# Shaping a nanobody against RsfS

The target is RsfS, a ribosomal silencing factor from an Oscillospiraceae bacterium.

Target sequence: MEDITFENWEQLPSLADADAAELAEAIRYVLDAKRGKDIAVIPVEGRSDITDCFVLSSANSGTHVRALADEVEFRMGQRGVQPLHTDGGDQRDWMVVDFGTVIVHVFNREAREFYHLDKLYAEPKTSAEED

The site spans strands carrying target W94 and H105, a helical stretch around target F114 and Y115, and loops holding target I50 and Q91. The binder is a nanobody, whose framework supports the loops CDR1, CDR2 and CDR3.

Starting nanobody: QVKLQESGGGLVQPGGSLRLSCASSVPISDLIAMGWYRQAPGKQRELVAGINAEDTTRYADSVKGRFTISRDDAKNTVFLQMNSLTTEDTAVYYCNALELSYGRLSNYWGQGTQVTVSS

Predicted starting complex, target first:
Amino acid sequence: MEDITFENWEQLPSLADADAAELAEAIRYVLDAKRGKDIAVIPVEGRSDITDCFVLSSANSGTHVRALADEVEFRMGQRGVQPLHTDGGDQRDWMVVDFGTVIVHVFNREAREFYHLDKLYAEPKTSAEED
Amino acid sequence: QVKLQESGGGLVQPGGSLRLSCASSVPISDLIAMGWYRQAPGKQRELVAGINAEDTTRYADSVKGRFTISRDDAKNTVFLQMNSLTTEDTAVYYCNALELSYGRLSNYWGQGTQVTVSS
């Protein structure tokens, strides 16, 4: 899905009071529309008091990593949601946009595969529990 | 807060060897991955080698066969053995660690150690 519901984006309901699932879906949509790849929505309720959900996306270059993160921040701002924190390194292989109940990670593909973040977040146990 | 302390840089002749070390303030078994990056003057920082929590390694094409990354969990240390060095390996080498803590993904860097390959 790469078209265009941004045509009416600002007219859609505010996300200021949205739950994590609604925020994550909106974020997933923005990433997809800007050609983010292998987008994963990973609920983490019960594993952390810090966030309820991660959204991961791959990008094809460092410039694309930054563009995806910037677009997410911009479009979510248009729907009434500002990030609590945005973080990233000089080398542009990884960016974080933290909306509180949802934290967004954008990586280039090689970094994402190597770090195995999808695997680590997909398992059901928390950092405080054993198998 | 993960703190990384690098050592082992220095001056070496072409064809020589160096071993870099990166000590972590936390158990490295708790980290998702560690690795080494380098930056030569006027160039972007580039991946050199990485090792994840499952001992899977990765290497830049330019160093494959010459460099070996390894880890010692008992010492909380990651090593980069650099053999057959050339002047093109001259750079500042940075240790990197990726941590998951309380739902936050954090990327940590050491201060860098200079490696100079020169006659």

Numbering is sequential along each chain and follows no antibody scheme. Residues belong to the nanobody unless marked as the target's. Every structure and outcome here is a computed prediction, with nothing measured in a lab.

## I51→K/G103→P

Problem: What happens with lysine at CDR2 position 51 and proline at CDR3 position 103?

Solution: Predicted binding is about the same. Like isoleucine, K51 only grazes target F114. G103 made glancing contacts, whereas P103 rests against target V44, S48 and F54 and forms a backbone hydrogen bond to target Y121. L100 and Y102 also gain packing, while A33 loses target F114. The added contacts bring no net benefit, so the starting nanobody remains the working design.

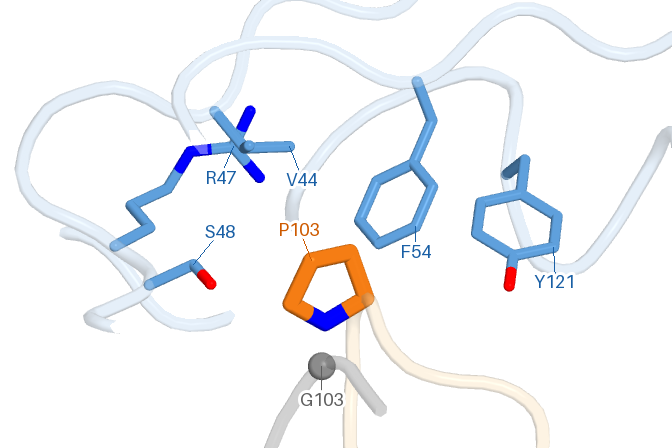
G103→P near target V44, S48, F54 and Y121, with the old binder laid onto the new pose, the old side chain gray, the new one orange and target residues blue. In every panel, a dashed line is a polar contact in that particular model; the text follows the consensus of the predictions, so the two can differ.

## N107→S

Problem: How does a smaller polar residue fare at this CDR3 position?

Solution: The mutant ranks level with the working design and is not kept. Serine preserves asparagine's packing against target W94 and adds a hydrogen bond to target Q91. Elsewhere, L100 gains target L120 and A33 loses target F114. Either small polar side chain seems acceptable.

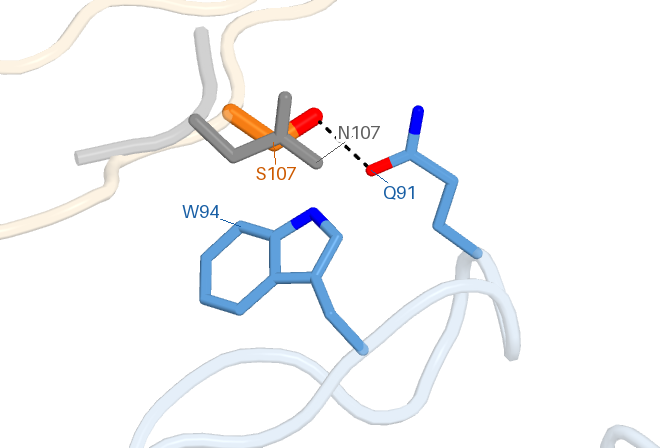
N107→S beside target Q91 and W94.

## N52→F

Problem: What does an aromatic ring do in place of this CDR2 amide?

Solution: Computed binding goes down, so N52 stays. Asparagine lies against target F114, and a ring might in principle stack there. The mutant cannot be placed reliably, however, so contacts do not explain the decline.

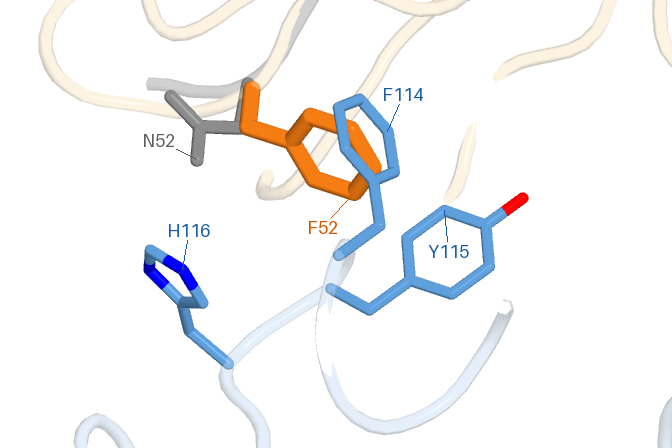
N52→F laid onto the earlier design's pose, with target F114, Y115 and H116.

## Y102→R

Problem: What follows when this CDR3 tyrosine becomes a positively charged arginine?

Solution: Predicted binding is far stronger. Tyrosine leaned on target I50, while arginine forms a salt bridge with the neighbouring target D49. I32 trades target L120 for target W94, R104 moves from target I50 to target H85 and D87, and L100 leaves target Y121. Pairing with the acidic loop probably helps, as may the rearranged packing. R102 joins the working design.

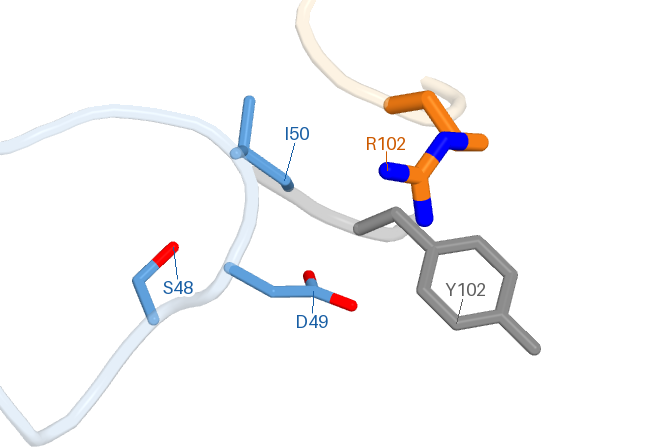
Y102→R with target S48, D49 and I50.

## E54→Y/E99→R

Problem: What is the effect of replacing glutamates with tyrosine in CDR2 and arginine in CDR3?

Solution: Predicted affinity is lower, and both glutamates stay. In the working design, E54 hydrogen-bonds to target H116, but Y54 merely brushes target K119. Position 99 has no lasting target contact in either form. The lost hydrogen bond is a plausible cause, though an indirect effect of R99 cannot be excluded.

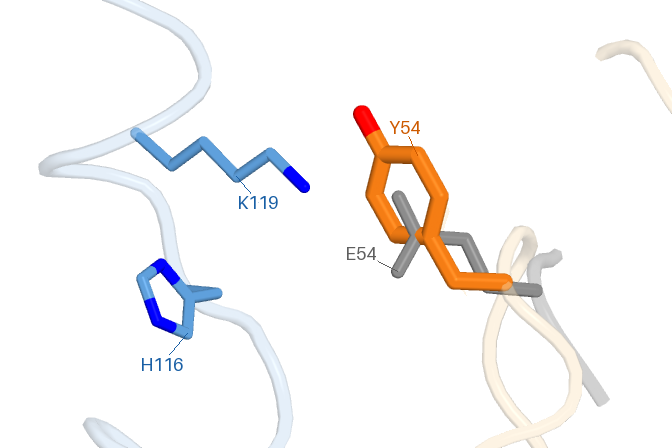
E54→Y near target H116 and K119.

## L105→A

Problem: How does the design respond to shortening this CDR3 leucine?

Solution: It is predicted to bind much more weakly, so L105 is retained. Leucine covers target W94 and V96 and makes a backbone hydrogen bond to target D87. Alanine keeps only the tryptophan contact. R104 also switches its salt bridge from target D87 to target D98, and R102 gains packing on target I50. Leucine seems to fill a hydrophobic patch while holding CDR3 in position.

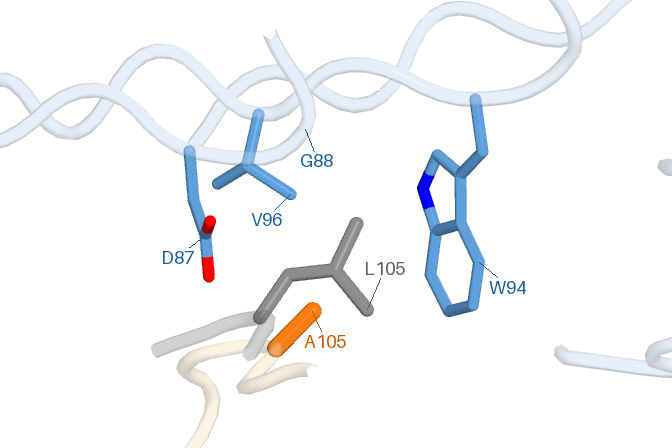
L105→A with target D87, G88, W94 and V96.

## A33→N

Problem: What comes of a larger, polar side chain at this CDR1 position?

Solution: The mutant ranks far worse and is set aside. Alanine's methyl group sits against target F114 and Y115. No dependable pose emerges with asparagine, so it is only an inference that the amide is too bulky or polar beside those rings.

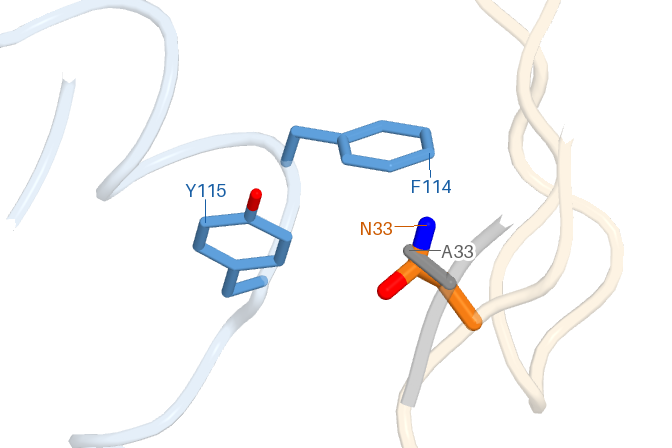
A33→N beside target F114 and Y115.

## D30→I/L98→V

Problem: What do isoleucine in CDR1 and valine in CDR3 do together?

Solution: Computed binding goes up, and both swaps enter the working design. Position 30 loses its negative charge but has no stable target contact before or after. L98 packed against target W94 and Y115, which the shorter valine only skims, and E54 loses its hydrogen bond to target H116. These contacts do not explain the gain, and neither swap can be credited alone.

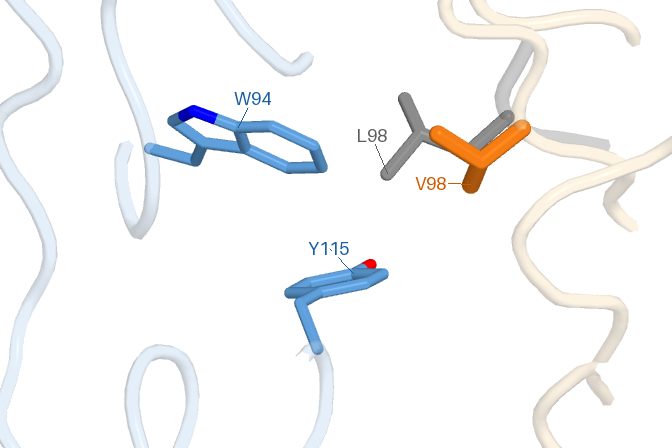
L98→V next to target W94 and Y115.

## L100→F/L105→F

Problem: What if both of these CDR3 leucines become phenylalanine?

Solution: Predicted affinity is much lower, so the leucines remain. L100 lay against target W94, H105 and L117, whereas F100 meets target L120 and Y121. F105 keeps target W94 and reaches target H105, L117 and Y121, but gives up target V96 and the backbone hydrogen bond to target D87. R104 loses its salt bridge to that aspartate, and I32 loses target W94. The rings may be too large to sit where the leucines did.

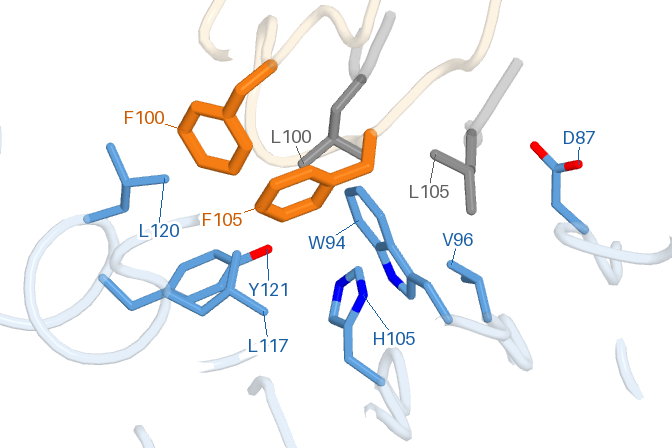
L100→F/L105→F among target D87, W94, V96, H105, L117, L120 and Y121.

## R102→K/G103→E

Problem: How does a neighbouring lysine and glutamate pair fare in CDR3?

Solution: Computed binding drops sharply, and neither swap is kept. In the current pose, R102 only lightly touches target I50, and K102 packs against it. E103 presses on target I50, F54, I103 and Y121, where glycine made little contact, and I32 loses target W94. Putting a carboxylate among hydrophobic residues is probably costly, although the lysine may contribute too.

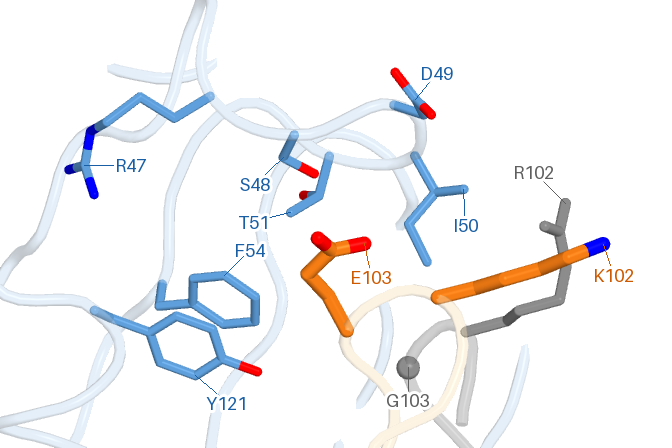
R102→K/G103→E with target D49, I50, F54 and Y121.

## T57→R/L105→F

Problem: What results from combining arginine in CDR2 with phenylalanine in CDR3?

Solution: Predicted binding is far weaker, leaving the working design unchanged. T57 grazed target F114, and R57 finds no steady partner. The pose shifts, with F105 covering target W94, V96, H105 and F107 but lacking leucine's backbone hydrogen bond to target D87. I32 loses target W94, and L100 exchanges target W94 and L117 for target Y121. The ring again appears to displace its neighbours, though it has not been tested alone.

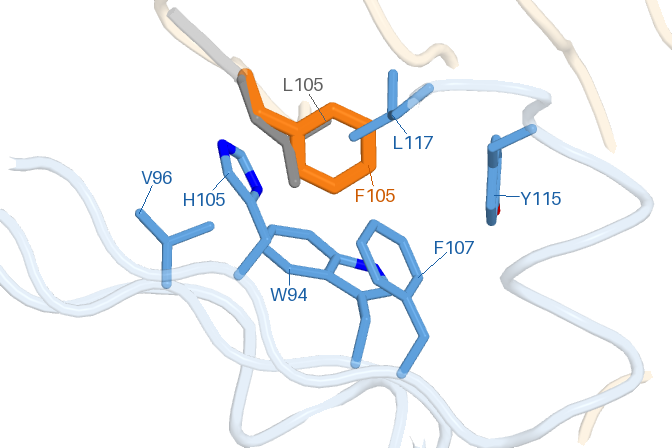
L105→F near target W94, V96, H105 and F107, with the old binder laid onto the new pose.

## T56→I/L100→I

Problem: What changes with isoleucine at both CDR2 position 56 and CDR3 position 100?

Solution: This mutant ranks worse and is not carried forward. Position 56 just brushes target F114 and H116 either way. I100 holds target W94 and L117 but loses target H105. I32 also leaves target W94, although E54 regains its hydrogen bond to target H116. Isoleucine branches closer to the backbone than leucine and may fit less well at 100, but the swaps' effects cannot be separated.

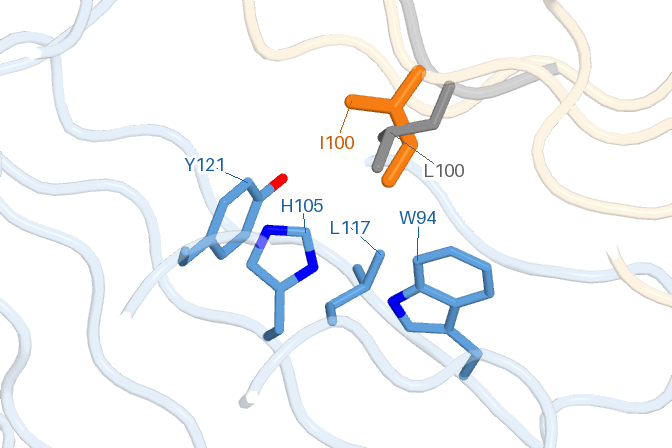
L100→I with target W94, H105, L117 and Y121.

## N107→F

Problem: How does phenylalanine compare with asparagine at this CDR3 position?

Solution: The mutant is predicted to bind far more weakly, so N107 stays. Asparagine scarcely reached target G88, while the ring spreads over target D87, G88, Q91, W94 and V96. Q44, L105 and W109 gain contacts too. However, I32 loses target Y115, and L100 loses target W94 and L117. The new packing seems to come at the expense of more valuable contacts.

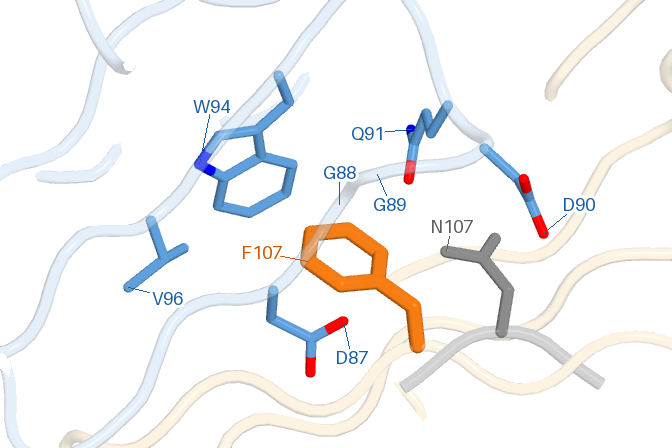
N107→F beside target D87, G88, Q91, W94 and V96.

## A33→W/T57→Y

Problem: What happens with tryptophan in CDR1 and tyrosine in CDR2?

Solution: Computed binding goes down steeply, and both swaps are dropped. A33 nestled against target F114 and Y115, with T57 just reaching the former. The mutant's pose is too uncertain to give contacts. Crowding at position 33 would agree with the A33→N result, but Y57 may share the blame.

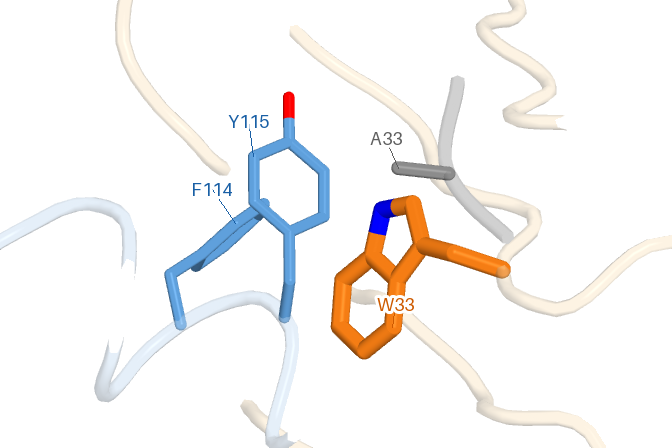
A33→W with target F114 and Y115.

## A33→G/S101→H

Problem: What is the effect of glycine in CDR1 together with histidine in CDR3?

Solution: Predicted affinity is higher, and the working design takes both swaps. Alanine packed against target F114 and Y115, whereas glycine only skims the tyrosine. Neither serine nor histidine at 101 engages the target steadily. E54 recovers its hydrogen bond to target H116, and framework W109 gains packing on target Q91. Removing the methyl group may let the nanobody settle differently, though H101 could also act through the shape of CDR3.

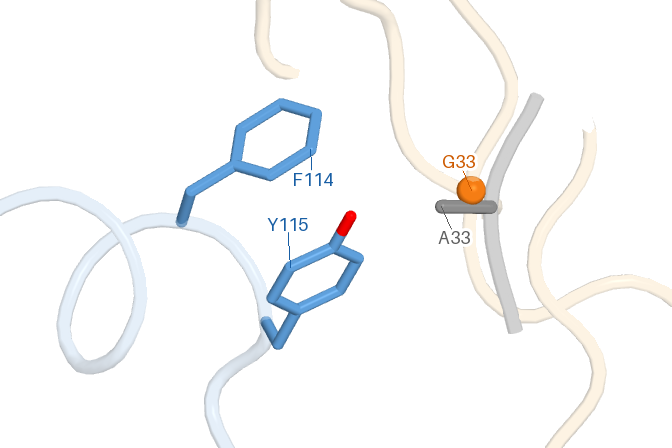
A33→G near target F114 and Y115.

## The resulting design

The best design overall carries D30→I/A33→G/L98→V/S101→H/Y102→R. It ranks far better than the start, and its interface is predicted with confidence.

Final nanobody: QVKLQESGGGLVQPGGSLRLSCASSVPISILIGMGWYRQAPGKQRELVAGINAEDTTRYADSVKGRFTISRDDAKNTVFLQMNSLTTEDTAVYYCNAVELHRGRLSNYWGQGTQVTVSS

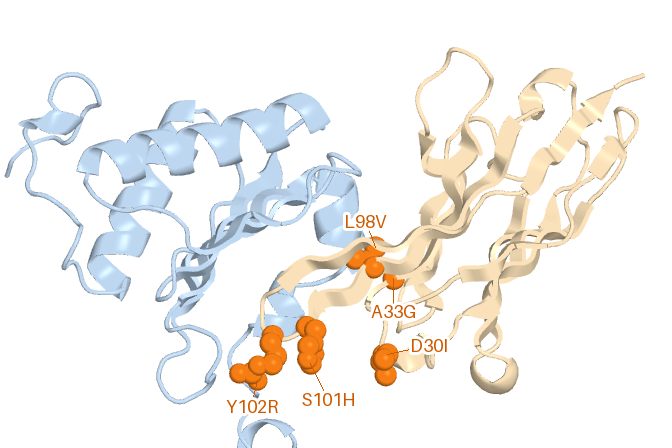
The whole final complex, with the target pale blue, the binder pale orange and side chains that differ from the start as orange spheres.

## What RsfS wants from a binder

The predictions favor aliphatic side chains around target W94. I32, V98, L100 and L105 all pack there, and L105 adds a backbone hydrogen bond to target D87. Every mutant that replaces leucine at 100 or 105 ranks worse, although only L105→A isolates the effect.

Around this core, they favor charged and polar partners. R102, the clearest single gain, pairs with target D49, while R104 pairs with target D87 and R58 with target D93. N52 hydrogen-bonds to the backbone of target F114, and E54 to target H116. Y37, N107 and W109 gather around target Q91.

The modelled preference is for a very small residue at 33, a small polar one at 107, and glycine or proline at 103. The predictions argue against phenylalanine at 52 or 107 and asparagine at 33. Paired swaps also cast doubt on aromatic rings at 33, 54, 100 and 105, and on glutamate at 103. Above all, they disfavor adding contacts at the cost of the packing around target W94.